Interviewer: The target is a UPF0113 domain-containing protein from a Desulfurococcaceae archaeon.

Its sequence: MPSEKERLELKTGKTPLKLVLKLKSTIRDLYGVDPDKYIPLNTRLTCIDSFCIIHSEIPSTRGLRLSNLRIIYEGSWLGVYVKRTALPSISLARRILQEHGLRSAILVSDQGVKAFLYGNDILPQSVIKIYPSSTGIYTVIDSSDQEVIGFSKWSSRRKVYVNIYDLGIFLRILG

The starting minibinder: GYIIFEVDGVKVILYKDKNGNISAHFEIADNISEETVEKLKEKMEKFKDEDKELYLFLIALLRRQ

Modelled complex:
């Protein structure tokens, strides 16, 4: 019964305050913006194995009565908690960068993007341009279309940008 | 306003919340077929370009249910 062991198990609860504060601190440190503009006081954490989404607390859309359907997700996607790192969602990061300009980011060549989206780290030779980061965490941008595709962290020991989170994860989770 | 995608046994409602973030409400019946997954992907194709992360996540959830 191998397929039963691979069945996704969703666990949802109130986001621990410490984790909310980590997400807000990451947004402030990465982008120099007021995180309270984007992150409400109360959020929920929904986890799929070791991958967690920080999302808004659900308002009254549940007053819309439903037949035999079950709700599997509800809310605004604000962030992720993955590999012990709290990050804004790619969607939120894109919005912030569109509103405020590029910062804490690396523009990556086609080869680097391909490797990154398969879950691999980014080699320095694949980085076309660096927008400095005080934390060593970088928003990863595909140089060919300027789209945000994930986040990395510079490792001085390994001399690479370690893959923390990338859009390809959903293809690998989906199968 | 709301944008609604609906196929047999699946309903997705998308809207902007008061903070300007895209919010989703995602419901399913039990035992969703791969055919239903493909129909939903087809209906949501234009949304994929608007918010690829959310699109990929919702499809991932659907296939794992």
């Amino acid at each position: 019964m191998p397929s039963e062991k691979e069945r996704l198990e969703l666990k949802t609860g109130k986001t621990p305050l410490k984790l909310v504060l980590k997400l807000k601190s990451t947004i402030r440190d990465l982008y120099g913006v007021d995180p309270d503009k984007y992150i409400p006081l109360n959020t929920r954490l929904t986890c799929i194995d070791s991958f967690c989404i920080i999302h808004s607390e659900i308002p009254s859309t549940r007053g819309l009565r439903l037949s035999n359907l079950r709700i599997i997700y509800e809310g605004s996607w604000l962030g992720v908690y993955v590999k012990r790192t709290a990050l804004p969602s790619i969607s939120l990061a894109r919005r912030i960068l569109q509103e405020h300009g590029l910062r804490s980011a690396i523009l990556v060549s086609d080869q680097g993007v391909k490797a990154f989206l398969y879950g691999n780290d980014i080699l320095p030779q694949s980085v076309i341009k660096i927008y400095p980061s005080s934390t060593g965490i970088y928003t990863v941008i595909d140089s060919s279309d300027q789209e945000v595709i994930g986040f990395s962290k510079w490792s001085s020991r390994r001399k690479v940008y370690v893959n923390i989170y990338d859009l390809g994860i959903f293809l690998r989770i989906l199968g | 306003g709301y944008i609604i995608f609906e196929v047999d046994g699946v309903k997705v409602i998308l809207y902007k919340d008061k903070n300007g973030n895209i919010s989703a409400h995602f419901e399913i019946a039990d035992n969703i077929s791969e055919e239903t997954v493909e129909k939903l992907k087809e209906k949501m194709e234009k949304f994929k370009d608007e918010d690829k992360e959310l699109y990929l996540f919702l499809i991932a959830l659907l296939r794992r249910q």

Designer: Every structure and binding effect here is computed, not measured.

Interviewer: What does E27V/E53L do?

Designer: Binder Glu27, on strand 3, touches target Leu66, Leu69 and Ile71. Binder Glu53, on helix 2, hydrogen-bonds to target Ile90, Ser91 and Tyr165. The calculation strongly disfavors this mutant and finds no reliable placement for it. Leucine's side chain cannot make those bonds, a plausible cause, though neither replacement is isolated.

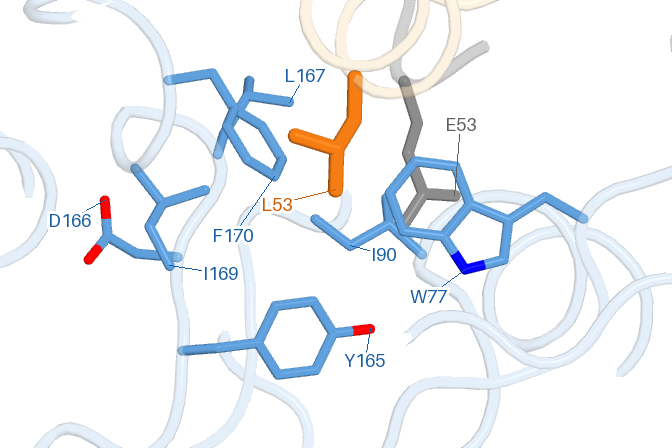
E53L near target Trp77, Ile90 and Tyr165, with the old side chain gray, the new orange and target residues blue. These views use one predicted model apiece and draw its polar contacts as dashes; the discussion ignores those that don't recur across predictions.

Interviewer: And H25A/A60I?

Designer: Binder His25, on strand 3, hydrogen-bonds to target Glu74, while Ala60 on helix 2 meets target Leu174. The pair is disfavored. Ile60 also reaches target Phe170 and Ile173, but Ala25 loses the hydrogen bond and some packing, which may outweigh that gain.

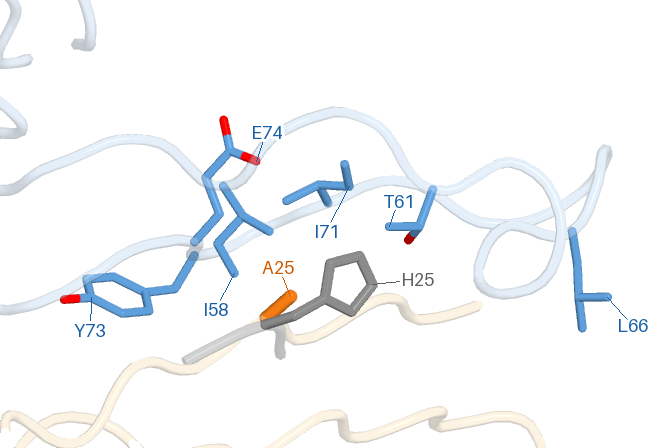
H25A near target Leu66, Ile71 and Glu74.

Interviewer: What about I28E?

Designer: Binder Ile28, on strand 3, pairs its backbone with target Arg70 and rests against target Ile72. The calculation disfavors the replacement. Glutamate keeps these contacts and adds a salt bridge to Arg70, so perhaps placing a charge against Ile72 costs more than the bridge returns.

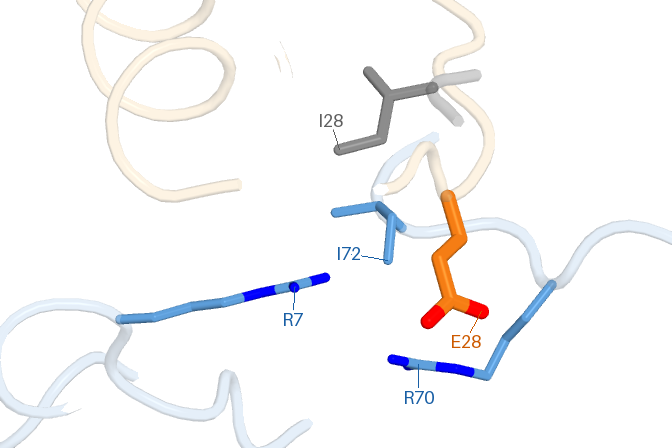
I28E near target Arg70 and Ile72, with the old binder overlaid on the new pose.

Interviewer: How does D17E/R64Q fare?

Designer: Binder Asp17, on strand 2, hydrogen-bonds to target Ser76, and Arg64 on helix 2 to the backbone of target Ile173. The prediction is essentially unchanged. Glu17 keeps its partner and Gln64 bonds to the backbone of target Leu174, so both seem to do comparable jobs. The starting design remains the current lead.

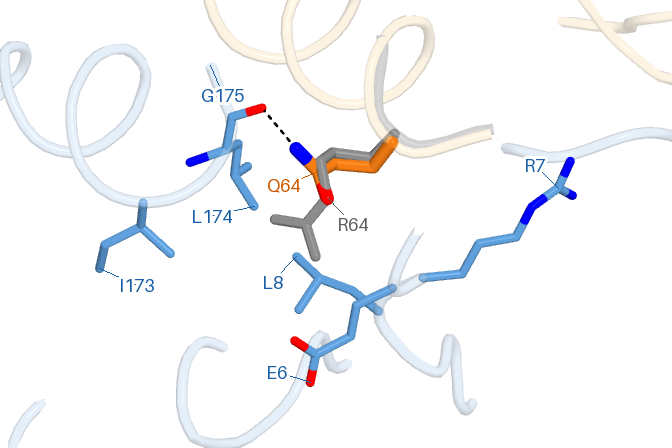
R64Q near target Leu8, Ile173 and Leu174.

Interviewer: And F26I/I28W?

Designer: Both strand 3 residues touch target Ile72, and Phe26 also lies against target Tyr73. This mutant is disfavored. Backbone pairing survives, but Ile26 loses its packing with Tyr73 and Trp28 leaves Ile72, suggesting a poorer side-chain fit.

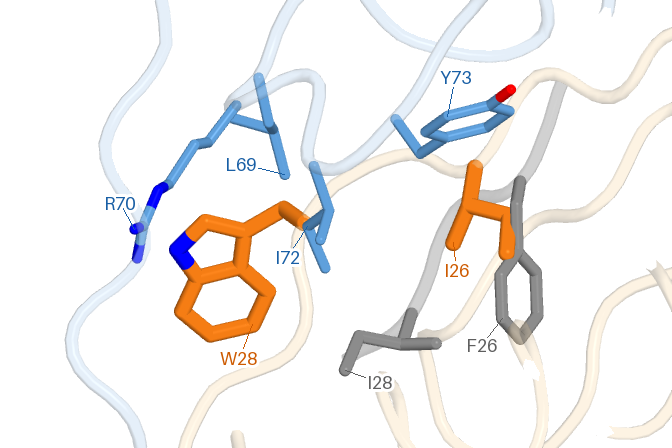
F26I/I28W near target Arg70, Ile72 and Tyr73.

Interviewer: What happens with E27M?

Designer: Binder Glu27 holds a charge against target Leu66, Leu69 and Ile71. Methionine is favored by the calculation, and this becomes the current lead. It touches target Leu69, Arg70 and Ile71, and a flexible nonpolar chain probably suits that largely hydrophobic patch better.

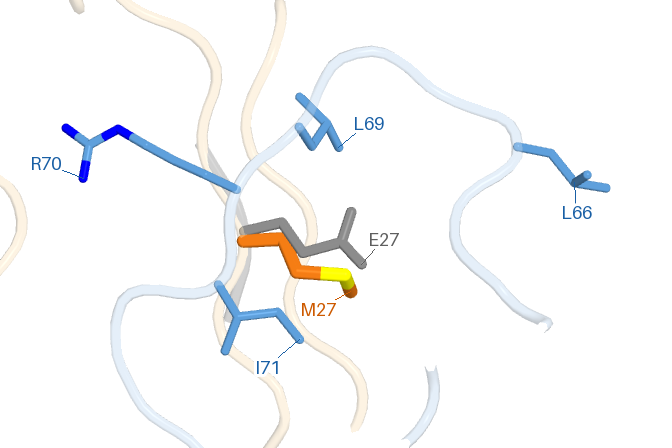
E27M near target Leu69, Arg70 and Ile71.

Interviewer: What about N21V/E53W?

Designer: Binder Asn21, on strand 3, hydrogen-bonds to target Tyr38 and Arg95, while Glu53 has its network around target Ser91. The calculation strongly disfavors the pair. Val21 touches Arg95 and Trp53 lies against target Trp77 and Phe170, but both positions lose their hydrogen bonds. Packing apparently cannot substitute for them.

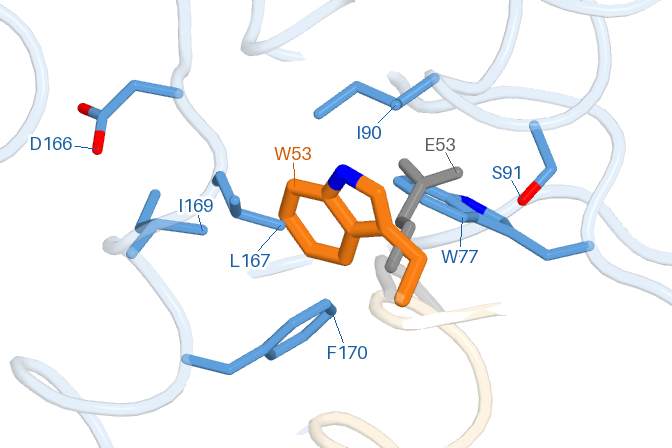
E53W near target Trp77, Ser91 and Phe170.

Interviewer: And E34L?

Designer: Binder Glu34, on helix 1, has no persistent contact with the target. The calculation shows no real preference, so the current lead stays. Leucine makes no lasting contact either, which likely explains the indifference.

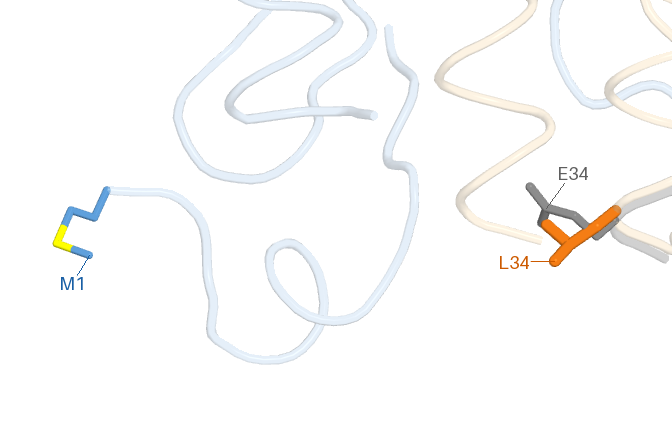
E34L with target Met1.

Interviewer: How does A24M/I28E come out?

Designer: Binder Ala24, on strand 3, touches target Tyr73 and pairs with the backbone of target Gly75, as Ile28 does with target Arg70. This mutant is heavily disfavored. Both pairings vanish, and Met24 only grazes Tyr73. Since I28E alone keeps its pairing in the starting design, methionine's bulk may be prying the strand away.

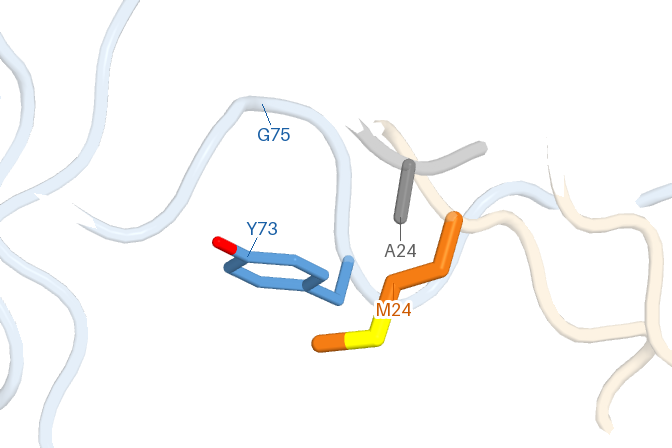
A24M near target Tyr73 and Gly75.

Interviewer: What does D17G/F57K do?

Designer: Binder Asp17 bonds to target Ser76, and Phe57 on helix 2 nestles among target Ile48, Ile53, Tyr73, Trp77 and Phe170. The pair is strongly disfavored, with no dependable bound arrangement. A charge in that hydrophobic pocket is probably costly, though losing Asp17 may contribute.

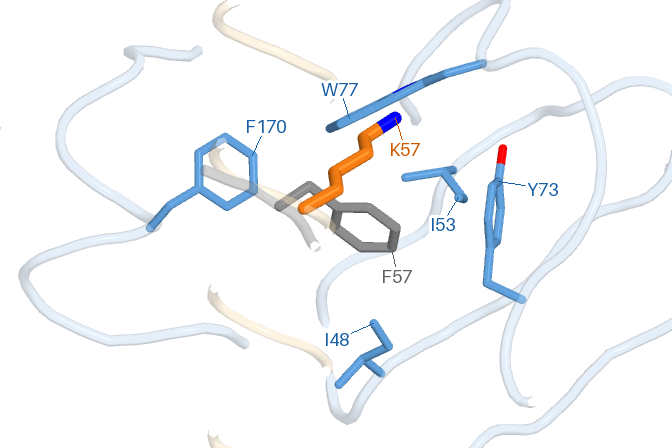
F57K overlaid on the earlier design's pose, near target Tyr73, Trp77 and Phe170.

Interviewer: And I22V/E50Y?

Designer: Both binder residues bond through their backbones, Ile22 on strand 3 to target Ser76 and Glu50 on helix 1 to target Arg94. The calculation disfavors this mutant. Val22 keeps its bond, but Tyr50 merely brushes Arg94, and binder Asp17 loses Ser76. A small shift in seating could be responsible.

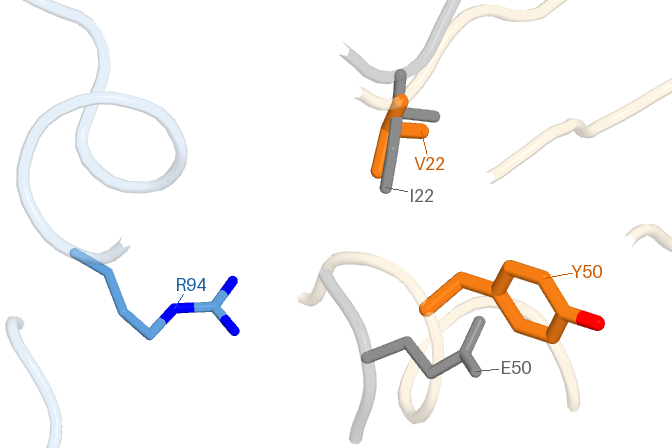
I22V/E50Y with target Arg94.

Interviewer: What about A24L/F26H?

Designer: Binder Ala24 pairs with target Gly75, and Phe26 with target Ile72 and Tyr73. This is disfavored by a wide margin. Leu24 holds its contacts, but His26 moves to target Thr61 and Ile71, while binder Met27 takes over the Ile72 pairing. The strand appears to slip out of register.

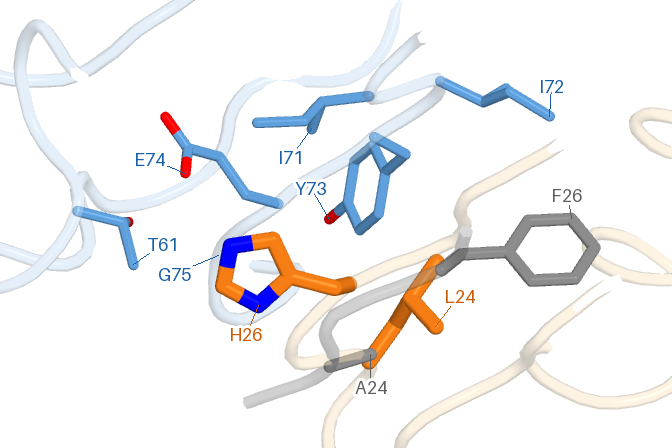
A24L/F26H near target Thr61, Ile71, Ile72 and Tyr73.

Interviewer: How does D17P fare?

Designer: Binder Asp17 supplies the hydrogen bond to target Ser76. Proline is disfavored. It makes no stable contact, and nearby binder residues lose bonds to target Lys37, Tyr38 and Arg95. Its rigid ring may distort the strand and adjoining turn.

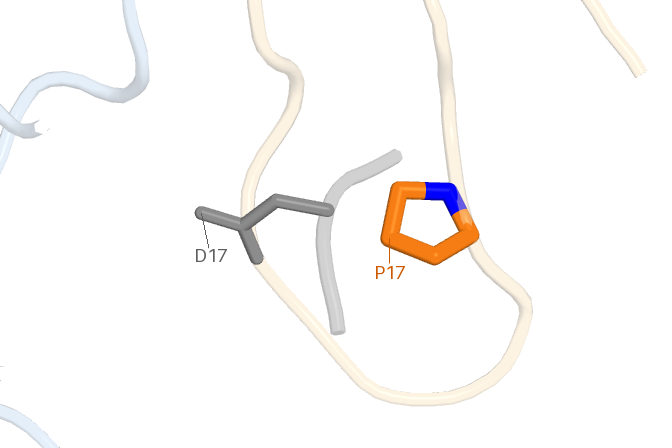
D17P, with the old binder overlaid on the new pose and no target residue close enough to draw.

Interviewer: And F26L/F57Y?

Designer: Binder Phe26 lies against target Ile72 and Tyr73, and Phe57 occupies the hydrophobic pocket. The calculation favors the pair, which joins E27M in the current lead. Leu26 keeps its backbone pairing, Tyr57 stays in the pocket, and binder Leu54 and Leu58 now reach target Tyr73. The smaller residue at 26 might let helix 2 settle closer, but neither replacement can be credited alone.

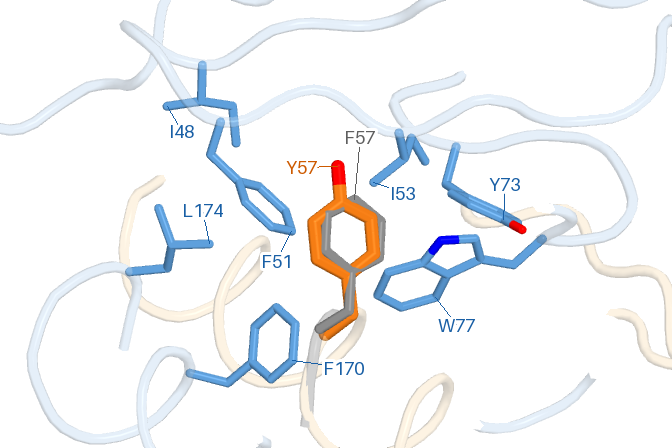
F57Y near target Ile53, Tyr73, Trp77 and Phe170.

Interviewer: What happens with Y15I/D17V?

Designer: On binder strand 2, Tyr15 skims target Ile58 and Asp17 bonds to target Ser76. This mutant is disfavored. Neither new residue keeps hold of the target, and binder Asn21 loses its bond to target Tyr38. The missing hydrogen bonds are a likely cause.

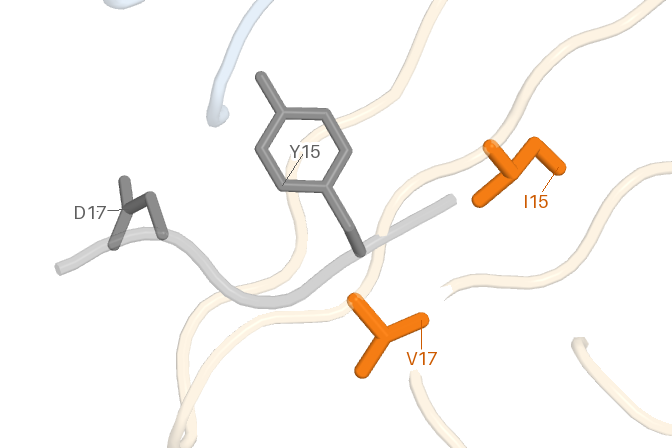
Y15I/D17V, with the old binder overlaid on the new pose and no target residue close enough to draw.

Interviewer: What about H25Q/I28V?

Designer: Binder His25 now touches target Ile58 and Leu64, and Ile28 touches target Arg70 and Ile72. The pair is favored by the calculation and becomes the current lead. Gln25 lies against target Ile58 and Glu74, while Val28 keeps the backbone pairing and the Ile72 contact. Binder Leu61 gains target Tyr73, but other contacts disappear, so the contacts give no clear explanation.

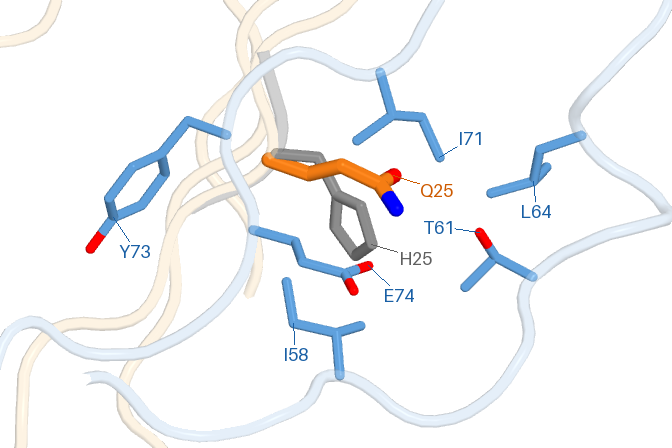
H25Q near target Ile58, Leu64 and Glu74.

Interviewer: Which design is best overall?

Designer: The one carrying H25Q/F26L/E27M/I28V/F57Y, which the calculation strongly favors over the start.

Its sequence: GYIIFEVDGVKVILYKDKNGNISAQLMVADNISEETVEKLKEKMEKFKDEDKELYLYLIALLRRQ

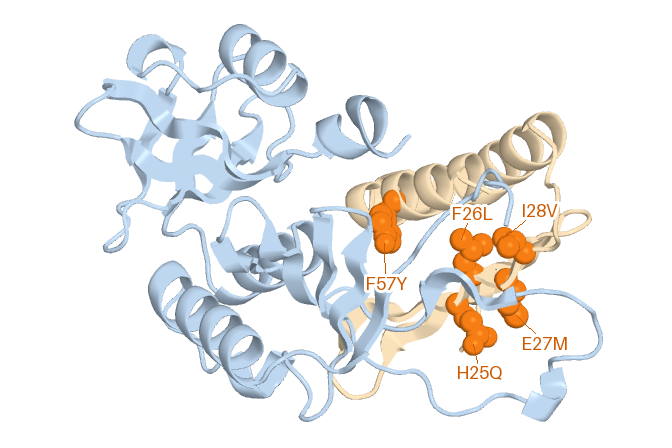
The final complex, with the target pale blue, the binder pale orange and side chains that differ from the start as orange spheres.

Interviewer: What does this target want from a binder?

Designer: The predictions favor a strand whose positions 24, 26 and 28 pair with the target backbone between Arg70 and Gly75. The preferred combination has alanine at 24, glutamine at 25, methionine at 27, and modest aliphatic side chains at 26 and 28. On the binder's helix 2, they favor an aromatic residue at 57 for the hydrophobic pocket, leucines around target Tyr73, and glutamate at 53 for its hydrogen bonds. Binder Asp17 and Asn21 supply polar contacts worth keeping.

They disfavor glutamate at 28 and proline at 17. Judging only from paired replacements, they also argue against bulk at 24, tryptophan at 28, lysine at 57 and a hydrophobic residue at 53.